Scientist: The target is an alpha/beta fold hydrolase from Bacillota, possibly just one domain of it, with this sequence: MIEEMIELDHIGINVRYSLNDKSVVLFLHFSGGNLNMWEGILPQFQNKYGIIVPDFRGHGKSDKPLTGYHIDDMANDIYLLLEKLNVKRCHIVGSSMGAEIGLSLAASHPRARPIPHM

The starting binder is a nanobody: QVQLQESGGGLVQPGGSLRLSCAASGSDISTNFVGWYRQAPGKQREPVAISLPGGQTNYAEPVKGRFTISRDNAQNKVYLQMNSLKPEDTAVYYCWLFEFSRPKDSWGQGTQVTVSS

Here is the predicted structure of the unmutated complex.
């Protein structure tokens, strides 16, 4: 898996990812968390799926702007990340805040499909 | 209901210091976004400092190195330490809290800071 900062419109987002010709799963962390929360689960997915695991703005190694922390702002970051990675369809696994952002992303961008993580 | 009450504003000479306090009730600040905004006469309200749920902070460029935001989660309070104050810092300062899971911005009534000789 690769981990790098990807520059979006005026914001850098840290992301850990491994893409292949298989279906893609996007993992979205909870408020106050970071991409490392998924470390224990990722091995089960790595050989079966493409994987994208970002740090949201204000979290982990991503940029921490003064504003833009509403659901729609954060969903737009993820949308732009998917465009940069040339990912047109994905399944979404989100925890709490990540689940809400995943729903907003799916509502705005119908090819992203949330799988709510309870 | 979330209520935010600012205190600690006042008149201070250039180069002086003030510490603003914000007492929050009706929500636990430990899991929320908190911060300070300011509004000078005739200008729009602008962000000054933010404290993120993960404990990291950020500041507007004009105040970096002079202002420090902090939290006291046990007392449910947010602070803004303002050092090396300049006349340009004169504004009403507002405490801000954002509850992501119920998406709701909450604002205090503001405290006046005046930096003048």
């Amino acid at each position: 898996m690769i981990e790098e900062m990807i520059e979006l419109d005026h914001i850098g987002i840290n992301v850990r990812y491994s893409l292949n010709d298989k279906s893609v799963v996007l993992f979205l962390h909870f408020s106050g968390g970071n991409l490392n929360m998924w470390e224990g689960i990722l091995p089960q997915f790595q050989n079966k799926y493409g994987i994208i695991v970002p740090d949201f703005r204000g979290h982990g190694k991503s940029d921490k702007p003064l504003t833009g922390y509403h659901i729609d702002d954060m969903a737009n970051d993820i949308y732009l990340l998917l465009e940069k990675l040339n990912v047109k369809r994905c399944h979404i696994v989100g925890s709490s805040m990540g689940a809400e952002i995943g729903l907003s992303l799916a509502a705005s961008h119908p090819r992203a499909r949330p799988i709510p993580h309870m | 209901q979330v209520q935010l009450q600012e205190s600690g504003g006042g008149l201070v000479q250039p180069g002086g210091s003030l510490r603003l306090s914000c007492a929050a009730s009706g929500s636990d600040i430990s899991t929320n976004f908190v911060g300070w905004y300011r509004q000078a006469p005739g200008k729009q309200r602008e962000p000054v400092a933010i404290s993120l749920p993960g404990g990291q902070t950020n500041y507007a460029e004009p105040v970096k190195g002079r202002f420090t935001i902090s939290r006291d989660n046990a007392q449910n309070k947010v602070y803004l330490q303002m050092n090396s104050l300049k006349p340009e810092d004169t504004a009403v300062y507002y405490c801000w809290l954002f509850e992501f899971s119920r998406p709701k911005d909450s604002w205090g009534q503001g405290t006046q800071v005046t930096v003048s000789s």

Which part of the target are we looking at?

Colleague: A patch where helical residues I71, M74, M97 and E100 meet loops carrying S31, G32, G58, H59, K64 through T67, Y69, H70 and S96. It offers hydrophobic side chains, polar groups and exposed backbone. Numbering runs sequentially along each chain, with no antibody scheme. All structures and binding effects here are computed estimates, untested by experiment. The starting nanobody has no reliably placed binding pose.

Scientist: If we swap I to L at position 50 and Y to F at position 59, both in the binder's CDR2, does binding suffer?

Colleague: Yes, it is predicted to suffer. One swap moves a branch in a hydrophobic side chain, and the other removes a hydroxyl. The pose is uncertain before and after, so contacts cannot explain the decline.

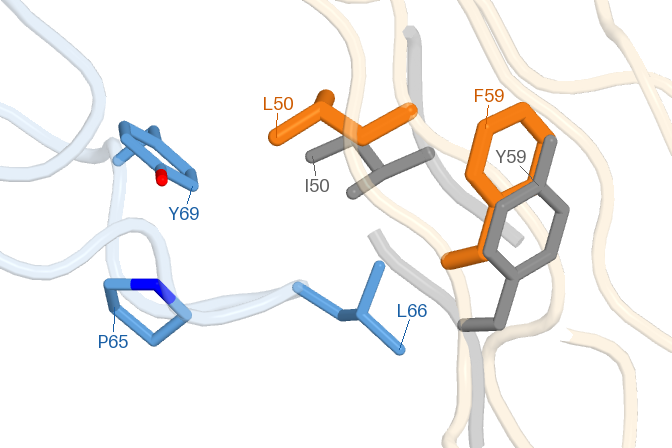
I to L at position 50 and Y to F at position 59 near target P65, L66 and Y69, with old side chains gray, new ones orange and target residues blue. Each close-up shows one of several predicted models, with close polar atoms joined by dashes; the description keeps to bonds found in a majority of the models.

Scientist: Evaluate N to F at position 58, also in CDR2: better binder, worse or equivalent?

Colleague: A worse binder, by prediction. A small amide that can form hydrogen bonds becomes a bulky, nonpolar ring. The nanobody still finds no settled placement, so the cause is unclear.

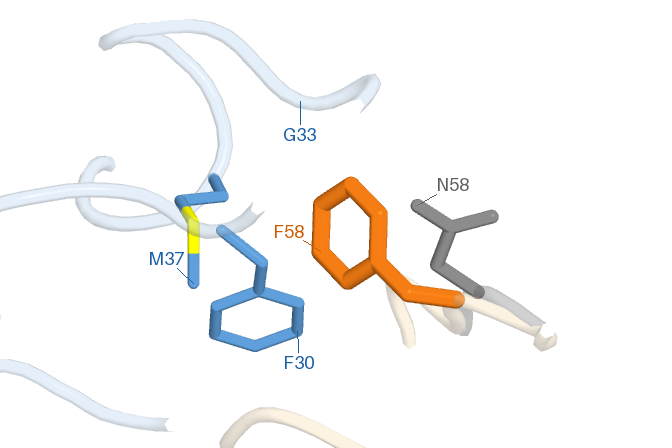
N to F at position 58, with the old binder laid onto the new pose and target F30, G33 and M37 shown.

Scientist: In CDR3, do F to V at position 100 and S to K at position 101 make a better binder?

Colleague: No, the prediction is a worse one. The loop loses an aromatic ring and gains a long, positive side chain. With no dependable pose, neither change can be singled out.

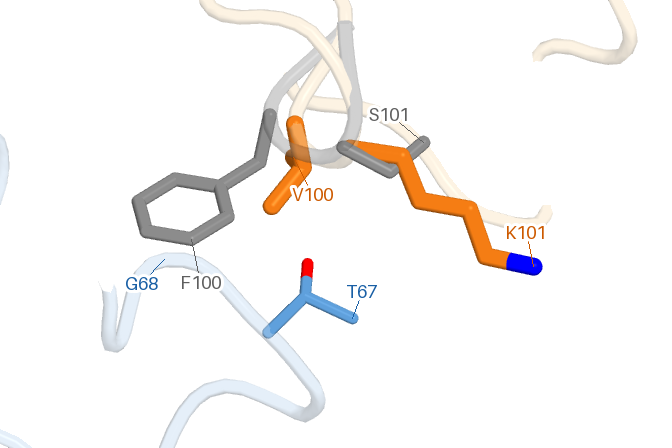
F to V at position 100 and S to K at position 101, with the old binder laid onto the new pose and target T67 and G68 shown.

Scientist: Rate I to M at position 50 with Y to T at position 59: positive, negative or null for affinity?

Colleague: Negative, most likely, going by the models. Methionine is more flexible than isoleucine, and threonine is much smaller than tyrosine, but neither has contacts we can trust.

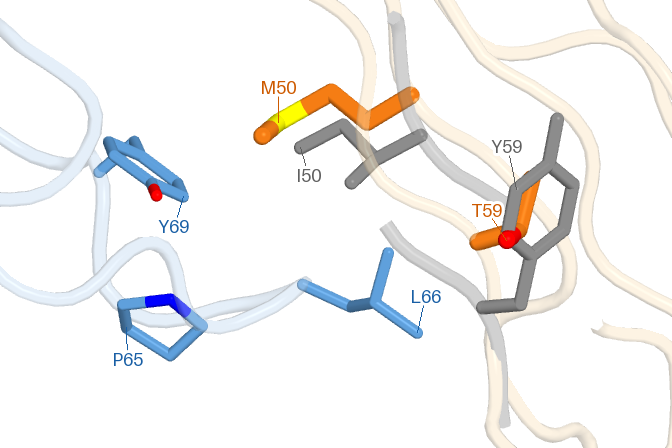
I to M at position 50 and Y to T at position 59, with target P65, L66 and Y69.

Scientist: Would binding suffer with L to E at position 52 in CDR2 and S to N at position 101 in CDR3?

Colleague: Yes, it is expected to. The mutant trades a hydrophobic side chain for an acid and enlarges a polar one. Its placement remains unresolved, leaving no structural explanation.

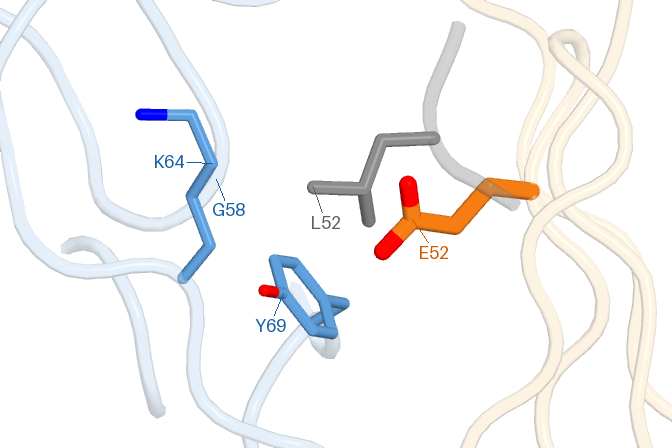
L to E at position 52, with target G58, K64 and Y69.

Scientist: How do you evaluate V to A at position 34 in CDR1 together with F to H at position 98 in CDR3?

Colleague: Equivalent, as modeled. Where no contacts could be assigned before, binder H98 now rests against target H70, while binder A34 makes no consistent contact. That brings no clear gain, so the starting sequence remains the best design so far.

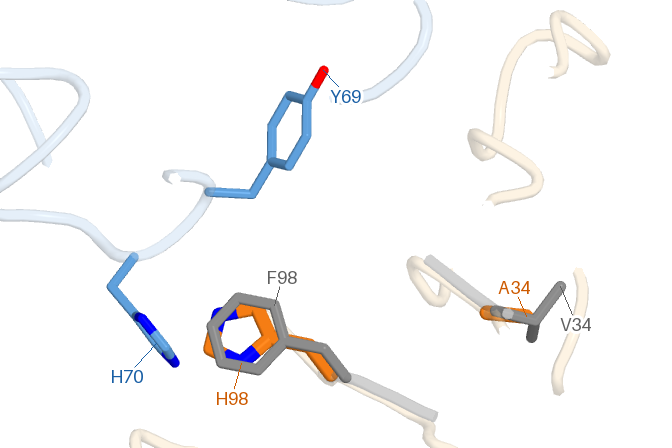
F to H at position 98 and V to A at position 34, with target Y69 and H70.

Scientist: Do N to D at position 58 and Y to R at position 59 improve the binder?

Colleague: No, they are predicted to make it worse. They put opposite charges side by side in CDR2, but the pose is again too uncertain to show why that fares poorly.

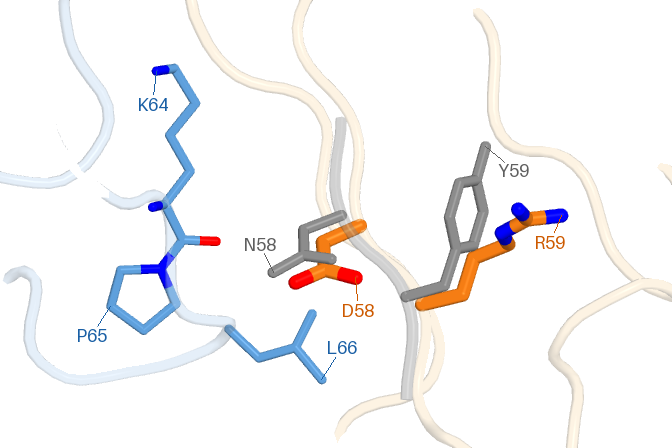
N to D at position 58 and Y to R at position 59, with target K64, P65 and L66.

Scientist: How would you rate F to Y at position 98 for affinity?

Colleague: Most likely positive, the models say. The nanobody now has a defined pose, with its Y98 lying against target Y69, H70 and I71 and forming a hydrogen bond to the I71 backbone. Tyrosine adds only a hydroxyl to phenylalanine, so that group plausibly helps locate the loop. This swap is carried forward.

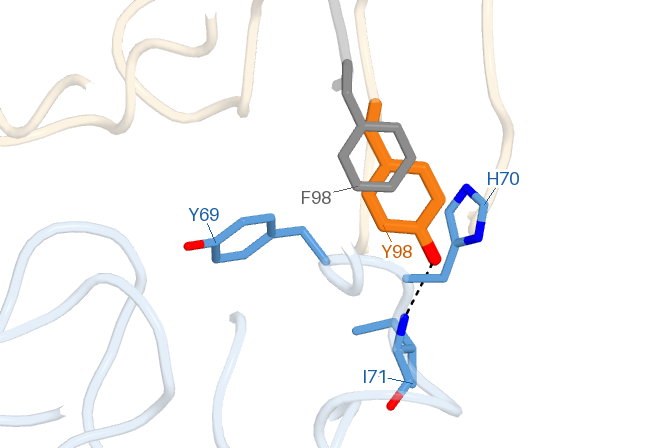
F to Y at position 98, with target Y69, H70 and I71.

Scientist: On that new background, does binding suffer with Q to S at position 56 and N to L at position 58?

Colleague: No, it is predicted to hold steady. Binder Q56 lies against target K64, whereas the shorter serine only grazes G58 and K64. Binder N58 hydrogen bonds to the K64 backbone; leucine gives that up and instead packs against target K64, L66 and Y69. Binder I50 also loses contact with target Y69. The gains and losses may cancel, and neither swap is kept.

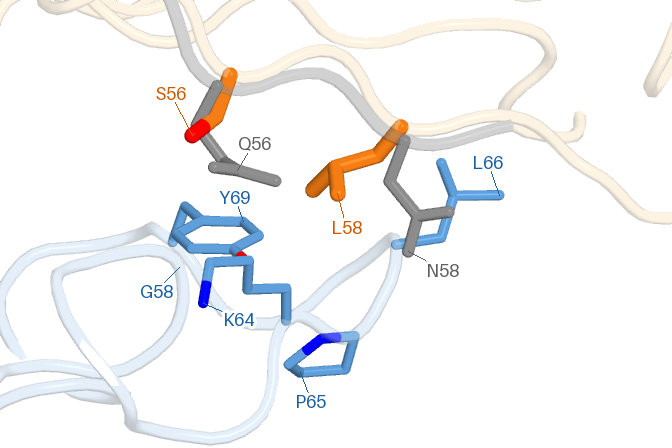
N to L at position 58 and Q to S at position 56, with target G58, K64, P65, L66 and Y69.

Scientist: Evaluate Q to D at position 56 on its own.

Colleague: A far better binder, by prediction. Like glutamine, the aspartate sits against target K64, but it brings a negative charge to that positive lysine, which probably explains much of the gain. Binder L52 also picks up contact with K64, while binder P103 loses its contact with target I71. D56 joins Y98 in the best design so far.

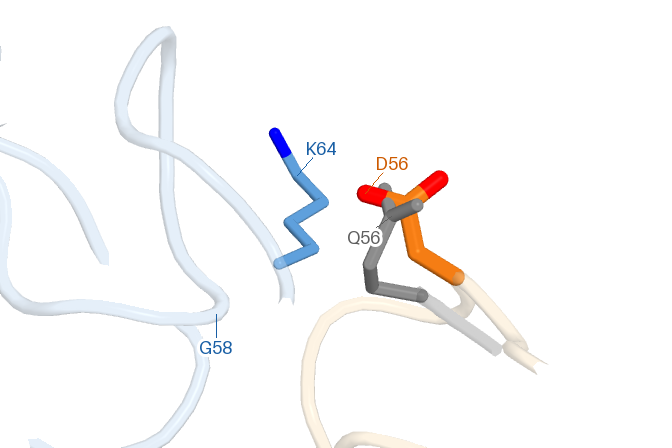
Q to D at position 56, with target G58 and K64.

Scientist: Does L to Y at position 52 make it a better binder?

Colleague: No, a far worse one is predicted. Binder L52 nestles among target G58, K64 and Y69, and with tyrosine there the nanobody no longer has a reliable pose. My inference is that this spot suits a compact hydrophobic side chain and has too little room for the ring. The leucine stays.

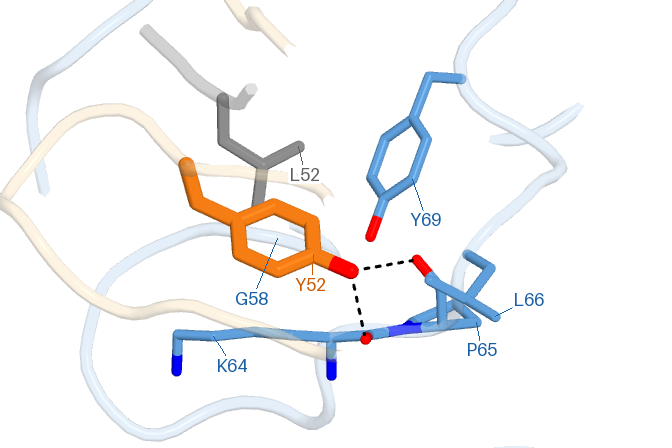
L to Y at position 52, with target G58, K64, P65, L66 and Y69.

Scientist: Rate F to Y at position 100: positive, negative or null?

Colleague: Positive, most likely, in the models. Binder F100 packs against target S31, I71 and M97. Tyrosine keeps all of that and adds a hydrogen bond to target S96. The ring seems to suit the largely hydrophobic surface while its hydroxyl reaches a polar partner. This swap is carried forward too.

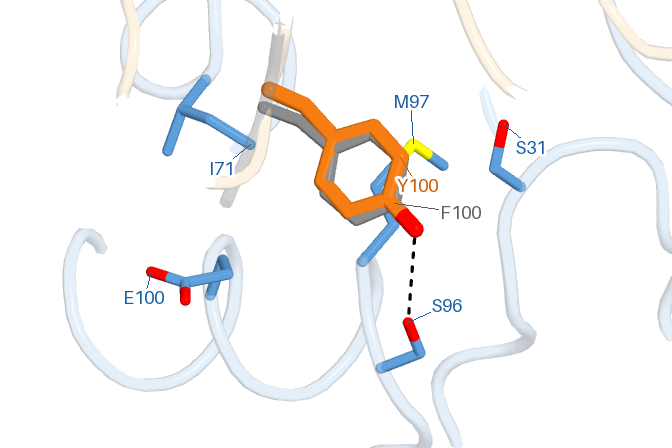
F to Y at position 100, with target S31, I71, S96, M97 and E100.

Scientist: If we swap Y to G at position 98, does binding suffer?

Colleague: No, it is expected to hold steady. Glycine loses the tyrosine's packing against target Y69 and H70 and its hydrogen bond to the I71 backbone. Binder F33 also leaves target M74 and M97, and binder D105 leaves target H70. In return, binder P53 meets target G32 and binder N58 meets target L66. These contacts do not readily explain the even result, though with D56 and Y100 present the interface may depend less on position 98. With no gain, Y98 stays.

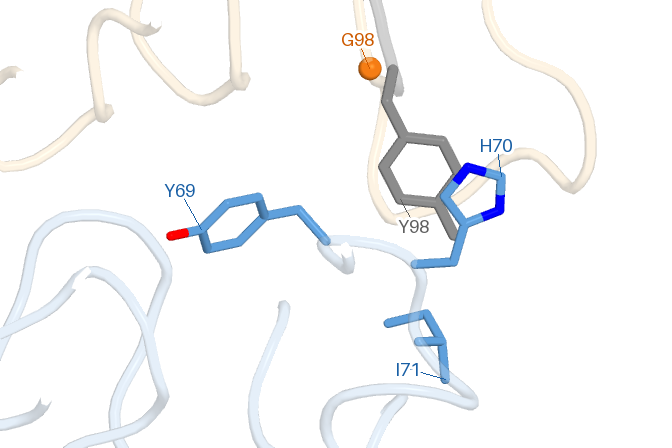
Y to G at position 98, with target Y69, H70 and I71.

Scientist: Evaluate Y to E at position 59 in CDR2 with P to D at position 103 in CDR3.

Colleague: A better binder, as computed. Binder residue 59 only brushes target L66, whether it is tyrosine or glutamate. Binder P103 has no consistent contact, and aspartate there just skims target H70 and I71. Elsewhere, binder P53 gains contact with target G32. Such small changes leave the improvement largely unexplained, and neither swap can take the credit alone. Both are kept.

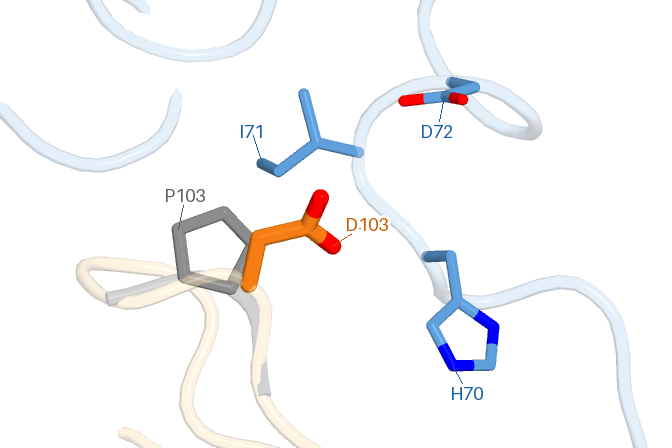
P to D at position 103, with target H70, I71 and D72.

Scientist: Does I to T at position 50 improve the binder?

Colleague: No, the prediction is about the same. Both side chains pack against target L66 and Y69, and threonine adds a hydrogen bond to the L66 backbone. That bond may simply offset the smaller hydrophobic surface and the cost of taking a hydroxyl out of water. The isoleucine is retained.

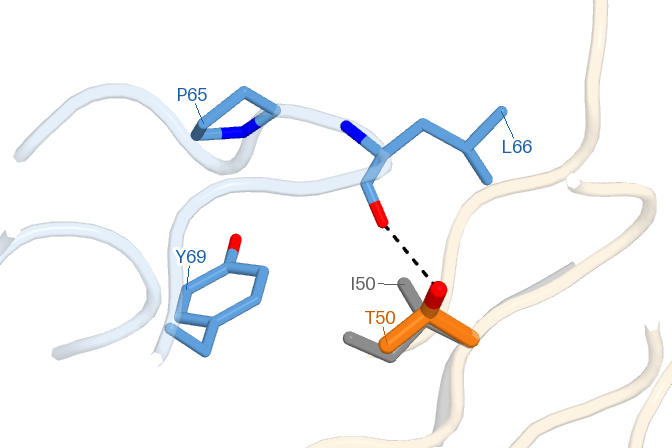
I to T at position 50, with target P65, L66 and Y69.

Scientist: And how do you rate N to Y at position 58?

Colleague: Most likely negative for predicted affinity. The asparagine's hydrogen bond to the backbone of target K64 gives way to packing on K64 and a bond to the backbone of target G58. Meanwhile, binder T31 loses its backbone hydrogen bond to target S31, binder F33 loses target H59, and binder L52 loses target K64. The ring may push the interface out of register. That would fit phenylalanine also faring worse here, while the smaller leucine is tolerated alongside S56.

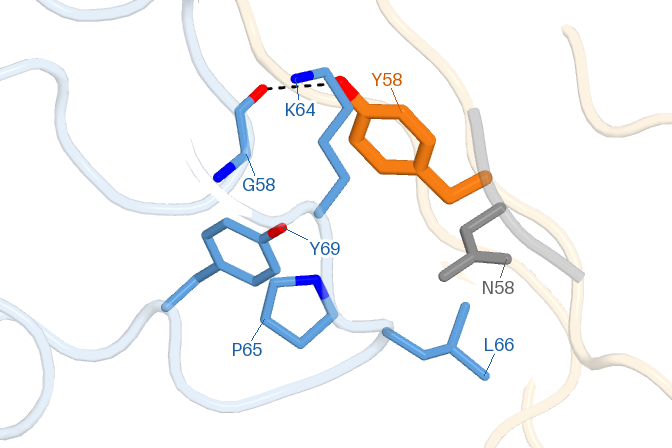
N to Y at position 58, with target G58, K64, P65, L66 and Y69.

Scientist: Which design comes out best overall?

Colleague: The one carrying D56, E59, Y98, Y100 and D103, which has a confidently modeled interface and is predicted to bind far better than the start. Its sequence is: QVQLQESGGGLVQPGGSLRLSCAASGSDISTNFVGWYRQAPGKQREPVAISLPGGDTNEAEPVKGRFTISRDNAQNKVYLQMNSLKPEDTAVYYCWLYEYSRDKDSWGQGTQVTVSS

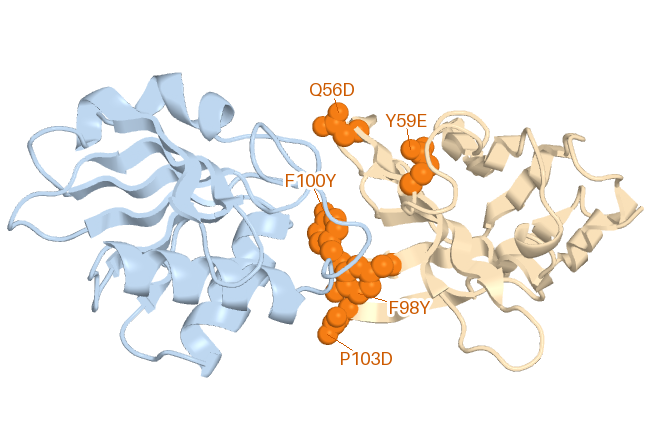
The whole final complex, with the target pale blue, the binder pale orange and side chains that differ from the start as orange spheres.

Scientist: So what does this target want from a binder?

Colleague: The predictions favor an acid at binder position 56, which forms a salt bridge with target K64 in the final model. Beside it they favor a compact hydrophobic residue at 52 and a modest side chain at 58, such as asparagine bonding to the K64 backbone. At 100 they favor tyrosine, covering target I71 and M97 while bonding to S96. Tyrosine at 98 helps establish the pose but appears replaceable later.

Supporting contacts come from binder F33 against target H59, Y69, M74 and M97, framework P47 against target L66 and T67, and hydrogen bonds from binder T31 and D105 to target S31 and H70. Binder position 50 accepts isoleucine or threonine, and acids at 59 and 103 are favored as a pair, for unclear reasons. The main thing the predictions advise against is a bulky aromatic ring at binder position 52 or 58.